Student: The target is urease subunit gamma, with this sequence: MGMNLSPKEMERLTVFMAAELARRRKDRGVKLNHPETVAYISDWACEAAREGKSVSRIRSEATQLLTREDVMEGVPELVDMIQVEPVFPDGTKLVTIHDPIRADDPEQLETVDPAPDADLETEGSR

The starting design is a 66-residue minibinder: SSGYTEEELEEKLERGLKKLRRKLEKAFSPEKAEYVINEFYEMAKIYGLEDAIAAVKATMKYLDNQ

A model of the two together, with the target as the first chain:
């Protein structure tokens, strides 16, 4: 049955489309520009939220998605903050990701523990 | 590569976009569908026909899962 999508869902679709192309470029070893980098990380965050990852985990793991090798010169400094409003299983929440490109190369990537803050997962999991 | 000629890739893209347009018109509106379809034509110019076709297929699956 067909359903009308909201303007917010249209924006989400646009991010998905841009991210799909960014993923294909990255898979070929082509460096991402500024908009491609933002789309790549934003789409990942939205899918992670839908899968049920906490805000804290998303903020931490999003900094381990891309390295300086994956992006064009200057992009890490241009992308100093990404702000998205993903839909979690328990509602829409704001997620702000700071300095998402930190590693020089894949060897510097790590498993990042969730930030010790008072997000909804730590308070709402009863 | 796929081994398809440029003409064959253009036909594949047009067929995929025709299907996608119908889904977008039902989900949004004719005006928003046209906007998205035009974005795929721009994608084909920038990224090439094969990437655009793959993105159309991925977008169709995304819409089916909403």
């Amino acid at each position: 049955m067909g359903m009308n999508l909201s303007p917010k869902e249209m924006e989400r679709l646009t991010v998905f489309m841009a991210a799909e192309l960014a993923r294909r470029r990255k898979d070929r070893g082509v460096k991402l520009n500024h908009p491609e980098t933002v789309a790549y990380i934003s789409d990942w965050a939205c899918e992670a939220a839908r899968e049920g990852k906490s805000v804290s985990r998303i903020r931490s793991e999003a900094t381990q998605l891309l390295t300086r090798e994956d992006v064009m010169e200057g992009v890490p400094e241009l992308v100093d903050m990404i702000q998205v409003e993903p839909v979690f299983p328990d509602g829409t929440k704001l997620v702000t990701i700071h300095d998402p490109i930190r590693a020089d190369d894949p060897e510097q990537l790590e498993t990042v523990d969730p930030a010790p803050d008072a997000d909804l997962e730590t308070e709402g999991s009863r | 590569s796929s081994g398809y000629t440029e003409e064959e890739l253009e036909e594949k893209l047009e067929r995929g976009l025709k299907k996608l347009r119908r889904k977008l018109e039902k989900a949004f509106s004719p005006e928003k569908a046209e906007y998205v379809i035009n974005e795929f034509y721009e994608m084909a110019k920038i990224y090439g026909l094969e990437d655009a076709i793959a993105a159309v297929k991925a977008t169709m699956k995304y819409l089916d899962n909403q």

Where do they meet?

Tutor: Mostly along a target helix, where M10, L13, F16, M17 and L21 form a hydrophobic stripe leading to R24, R25 and R28. The binder covers the stripe with loop residue F28, with V36, F40, M43 and Y47 from helix 2, and with A55, A58, Y62 and L63 from helix 3. Its D51 faces the arginines. All structures and changes in binding here are predicted, not measured.

Student: Each step is compared with the best design so far, the reference. Is it true that A to E at position 55, with Y to F at position 62, binds more poorly than the start?

Tutor: Yes, it is predicted to bind far more poorly. In the reference, binder A55 rests on target L21, and binder Y62 on target L13 and F16. The variant has no reliable pose. Burying a charge could be costly, but that cannot be separated from losing the tyrosine hydroxyl.

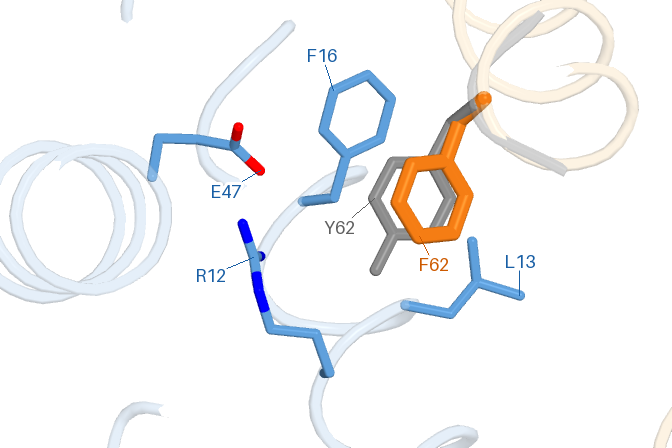
Y to F at position 62, overlaid on the reference pose, with the old side chain gray, the new one orange and target R12, L13, F16 and E47 blue. Here and below, any dashes link polar atoms that lie close in one sampled model; the discussion ignores those that don't recur across predictions.

Student: With D to G at position 51 and A to Q at position 54, would the binder hold on more firmly?

Tutor: No, far less firmly, by the prediction. Binder D51 forms salt bridges with target R24 and R28, and binder A54 lies against that same R24. The new contacts are uncertain, but glycine cannot make those bridges and tends to loosen helices. Either swap may contribute.

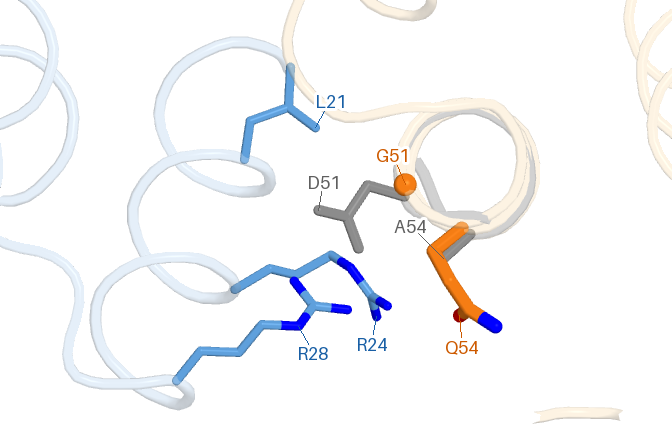
D to G at position 51 and A to Q at position 54, overlaid on the reference pose beside target L21, R24 and R28.

Student: True or false: E to K at position 50 would outperform the reference.

Tutor: False, it is predicted to underperform by a wide margin. Binder E50, in helix 3, only grazes target R24, and the variant cannot be placed with confidence. Direct contacts explain little, though a positive charge may be unwelcome near the target's arginines.

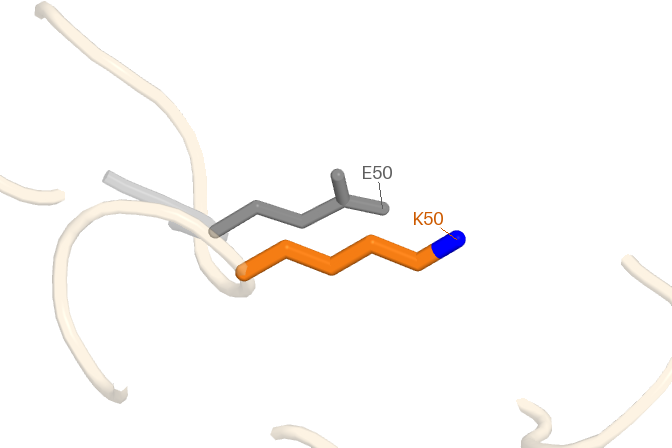
E to K at position 50, with no target residue near enough to draw.

Student: Could Y to E at position 47 give a tighter hold?

Tutor: No, the computed hold is looser. Binder Y47 lies on target L21 and R25 and hydrogen-bonds to target E36. No dependable pose emerges for glutamate, but it lacks the ring's packing surface and might repel E36.

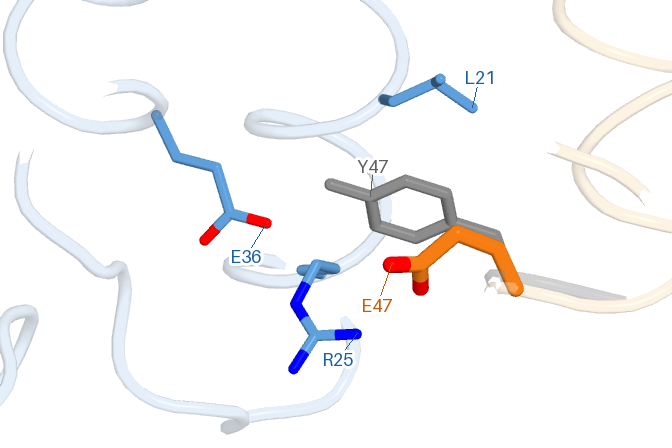
Y to E at position 47, overlaid on the reference pose beside target L21, R25 and E36.

Student: If a variant with A to Q at position 54 were built, would it beat the reference?

Tutor: Probably not; it is predicted to fall short. This isolates a swap from the earlier pair, whose larger loss suggests that removing binder D51 adds harm. Glutamine may crowd the spot where alanine meets target R24, although its placement is unresolved.

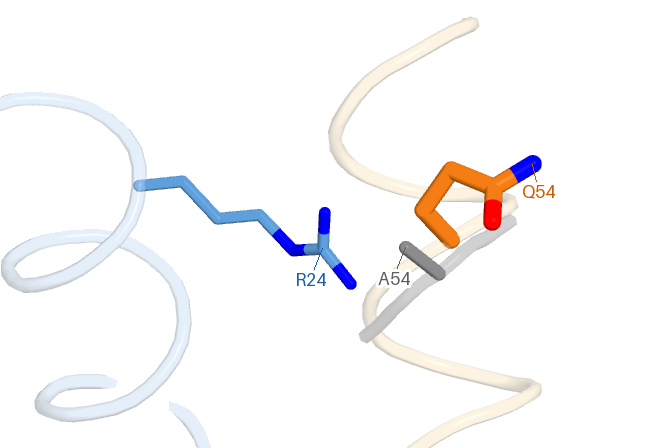
A to Q at position 54, beside target R24.

Student: Does T in place of leucine, that is, L to T at position 63, bind more poorly than the reference?

Tutor: Yes, far more poorly in the prediction. Binder L63 leans on target L13, at the edge of the stripe. The variant gives no trustworthy pose. Threonine is shorter, more polar and less suited to a helix, any of which could matter.

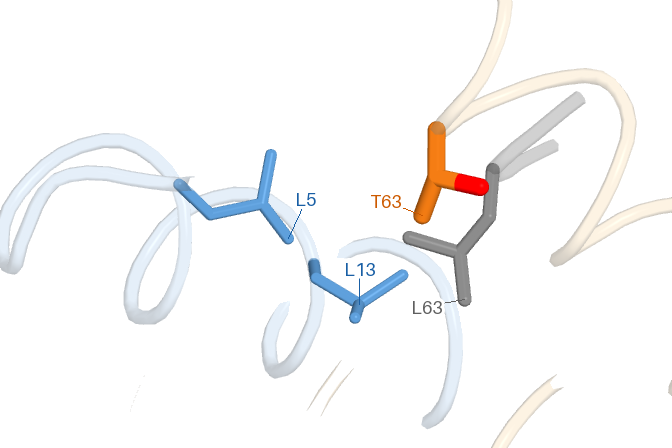
L to T at position 63, with target L5 and L13.

Student: Given D to I at position 51 and A to V at position 55, would the binder hold more firmly?

Tutor: No, it is expected to hold about as firmly, so the reference stays. Binder I51 touches target R28 but forms no salt bridges, and binder V55 meets target E20 instead of L21. Binder M43 also leaves target M17, and binder Y47 loses its hydrogen bond to target E36. The tie could conceal opposing effects.

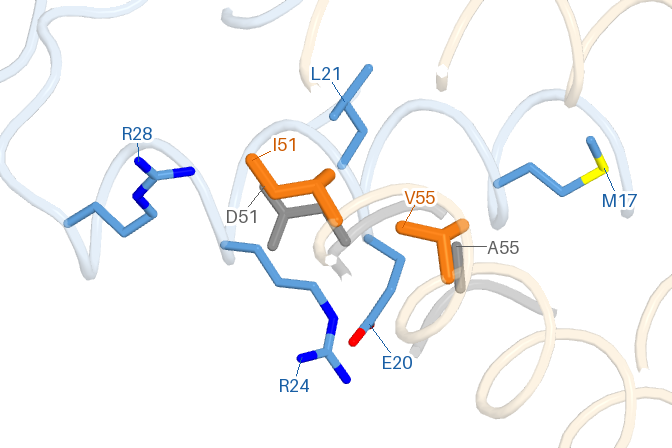
D to I at position 51 and A to V at position 55, with target M17, E20, L21, R24 and R28.

Student: True or false: E to S at position 50, with A to S at position 54, would outperform the reference.

Tutor: False, predicted binding is much weaker. Both original residues sit by target R24, and where the serines end up is unclear. The pair removes a negative charge near the arginines and replaces good helix formers, so there are several possible causes.

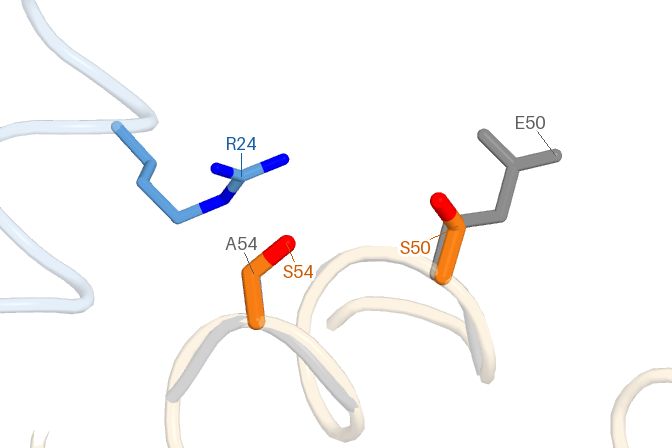
E to S at position 50 and A to S at position 54, overlaid on the reference pose beside target R24.

Student: Could K to Q at position 32 tighten the hold?

Tutor: Yes, the modelled hold is tighter, and this variant becomes the reference. Binder K32, in helix 2, brushes target P7 and M10, while glutamine brushes only M10. Elsewhere, binder A27 and L63 gain contact with target M3, and binder F28 loses target E9. A neutral side chain may suit this nonpolar edge, but the contacts offer no clear explanation.

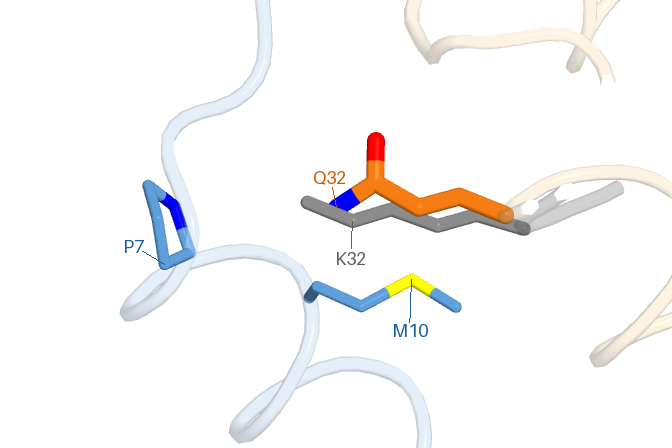
K to Q at position 32, with target P7 and M10.

Student: With Q32 carried forward, would M to F at position 43 plus Y to L at position 62 beat the reference?

Tutor: Probably not; it is predicted to fall far short. Binder M43 covers target M17 and L21, and binder Y62 covers target L13 and F16. Both replacements are hydrophobic, so shape probably matters too. Without a credible pose or separate swaps, neither can take the blame.

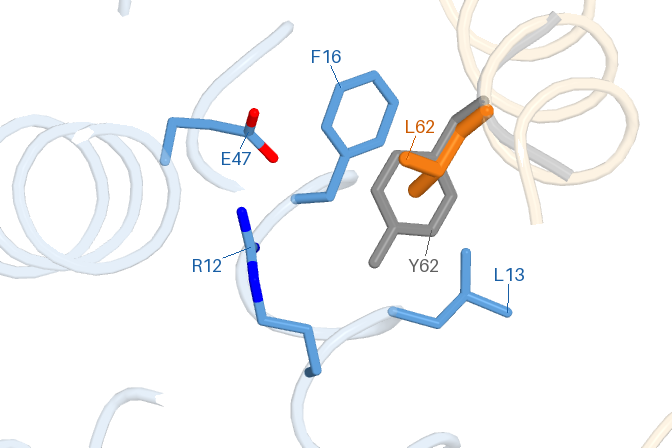
Y to L at position 62, overlaid on the reference pose beside target R12, L13, F16 and E47.

Student: Is it true that Y to R at position 41, with A to G at position 54, weakens binding?

Tutor: No, predicted binding is comparable, and neither swap is kept. Binder position 41, in helix 2, has no lasting target contact either way, and binder G54 only skims target R24 where alanine rests against it. The contacts with target M3 disappear too, which suggests they are not essential.

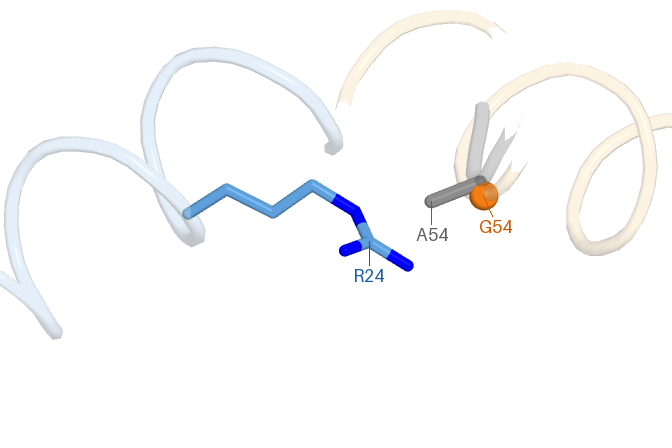
A to G at position 54, beside target R24.

Student: With Y to Q at position 47 and A to Y at position 54, would the grip be firmer?

Tutor: No, the computed grip is far weaker, and the pose is uncertain. The binder gives up the ring that lies on target L21 and R25, while adding bulk where alanine meets target R24. Other single swaps at both positions fare poorly, so both may contribute.

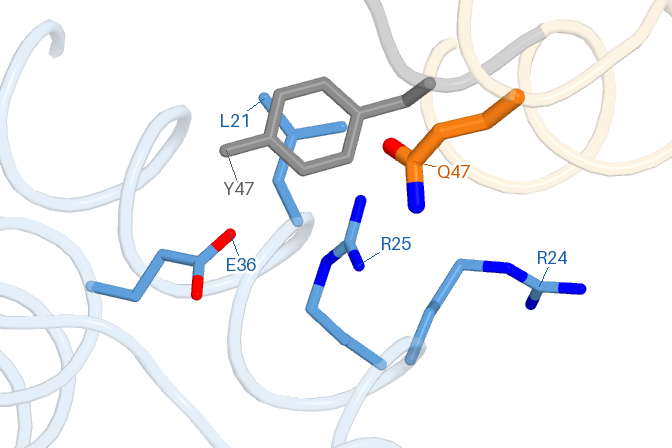
Y to Q at position 47, with target L21, R24, R25 and E36.

Student: True or false: L to Y at position 63 would outperform the reference.

Tutor: False, it is predicted to do far worse. Binder L63 touches target M3 and L13, whereas tyrosine keeps no stable contact. Binder E39 gains target M17, but binder A27 loses target M3 and binder D51 no longer packs against target R24. Taken with threonine, this suggests that leucine's size and nonpolar shape suit the position.

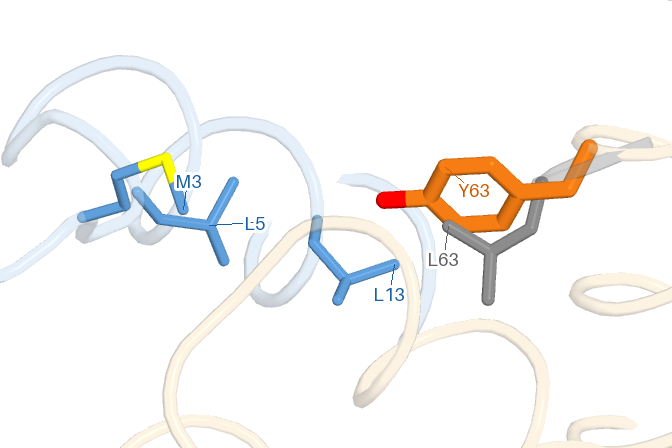
L to Y at position 63, with target M3, L5 and L13.

Student: Could A to N at position 55, with T to I at position 59, give a tighter hold?

Tutor: No, a much looser one is predicted. Binder N55 keeps target L21 and hydrogen-bonds to the backbone of target M17. In helix 3, binder I59 presses on target L13, F16 and M17, which threonine hardly reaches. The target M3 contacts go, but the contacts do not explain so large a loss. Burying a polar amide or overfilling the interface might.

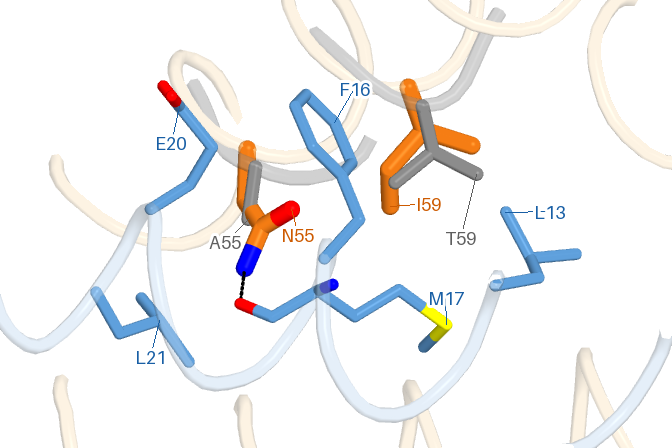
A to N at position 55 and T to I at position 59, with target L13, F16, M17, E20 and L21.

Student: Assuming A to D at position 54 were built, would it beat the reference?

Tutor: Probably not; its computed binding falls short. Binder D54 stays against target R24 and adds a salt bridge to it, while the target M3 contacts are lost. Aspartate's poor helix preference, or repulsion from binder E50 and D51, may outweigh the new bridge.

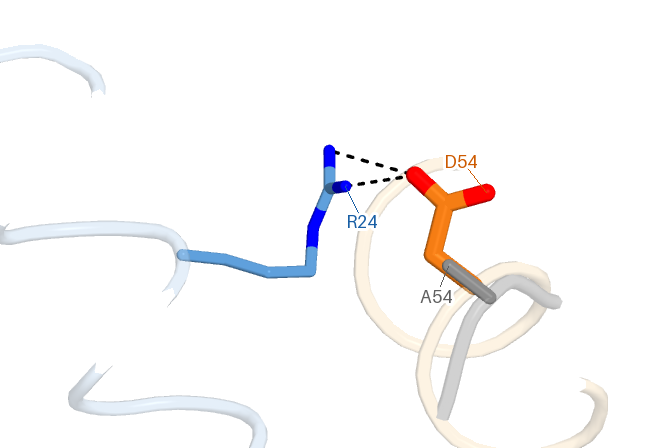
A to D at position 54, beside target R24.

Student: Is it true that K to M at position 12, with A to V at position 55, binds more poorly?

Tutor: No, it is predicted to bind far more strongly, and both swaps join the reference. Binder V55 reaches target M17, E20 and L21, where alanine meets only L21. Binder F28 regains target E9, and binder D51 shifts its packing from target R24 to L21. Binder A27 loses target M3, and binder M43 loses target M17.

Binder position 12, in helix 1, has no persistent target contact before or after. Fuller packing by valine is therefore a plausible cause, though no variant isolates it. Valine's earlier tie comes alongside the loss of binder D51, which may mask a benefit.

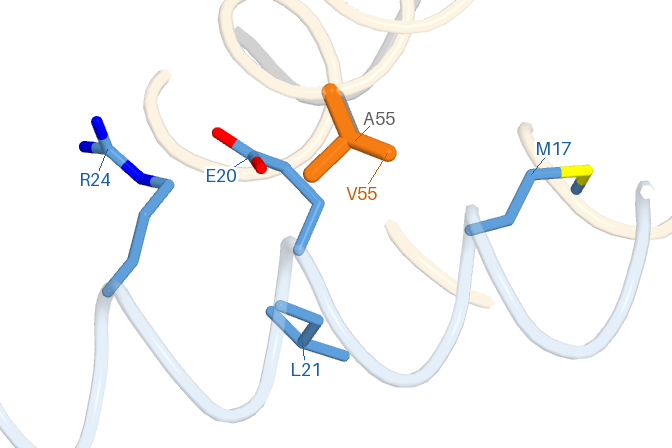
A to V at position 55, with target M17, E20, L21 and R24.

Student: With F to M at position 40 added, would the binder hold more firmly?

Tutor: No, about as firmly in the prediction, so F40 stays. Either side chain lies against target M17, and in the variant binder T59 also settles onto that residue. A flexible hydrophobic chain seems able to stand in for the ring.

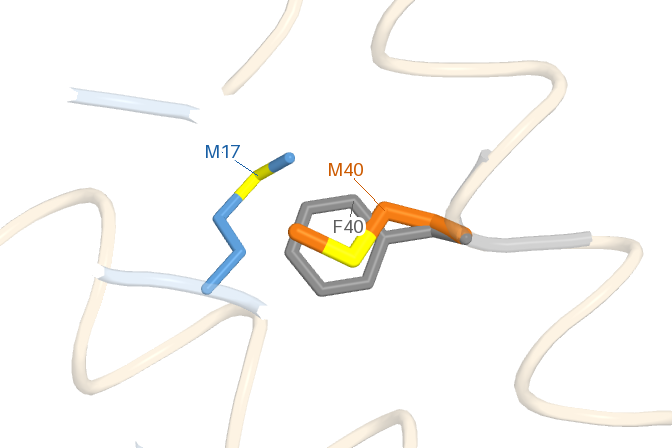
F to M at position 40, beside target M17.

Student: True or false: V to L at position 36 would outperform the reference.

Tutor: False, the two are predicted to tie, and V36 stays. Valine touches target M10 and M17, while leucine keeps only M10. The position appears to tolerate either aliphatic shape.

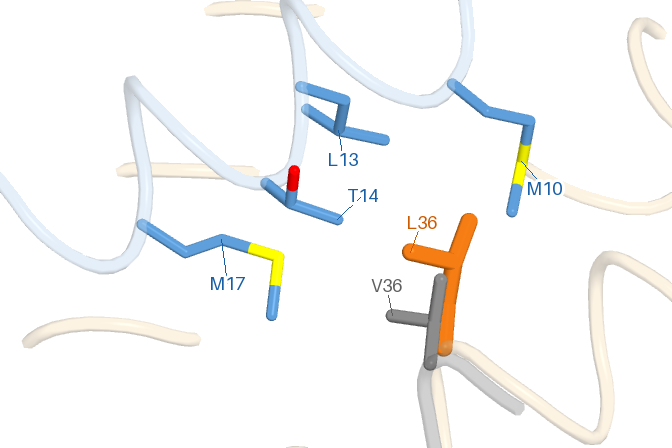
V to L at position 36, with target M10, L13, T14 and M17.

Student: Which design ranks best overall?

Tutor: The one with K to M at position 12, K to Q at position 32 and A to V at position 55. It is predicted to bind far better than the start, with a confidently modelled interface.

Its sequence is: SSGYTEEELEEMLERGLKKLRRKLEKAFSPEQAEYVINEFYEMAKIYGLEDAIAVVKATMKYLDNQ

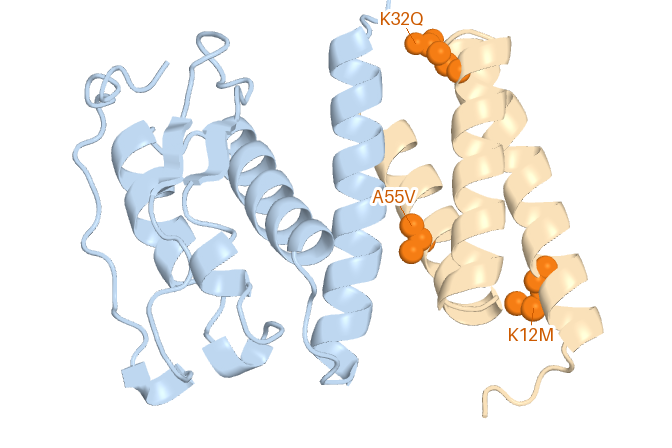
The whole final complex, with the target pale blue, the binder pale orange and the side chains that differ from the start as orange spheres.

Student: So what does this target want from a binder?

Tutor: The predictions favor a closely fitted nonpolar face over the target's stripe from M10 to L21, supplied by binder F28, V36, F40, M43, V55, A58 and Y62. At the charged end, they favor binder Y47, which both packs and hydrogen-bonds to target E36, and an acidic binder D51 against target R24 and R28. On the binder, they also prefer glutamine to lysine at 32, a very small residue at 54 and leucine at 63, while tolerating leucine at 36 and methionine at 40.

They argue against lysine at 50, glutamate at 47, glutamine or aspartate at 54, and threonine or tyrosine at 63. Polar residues at 55 look unfavorable too, though that evidence, like the case for valine, comes only from paired swaps.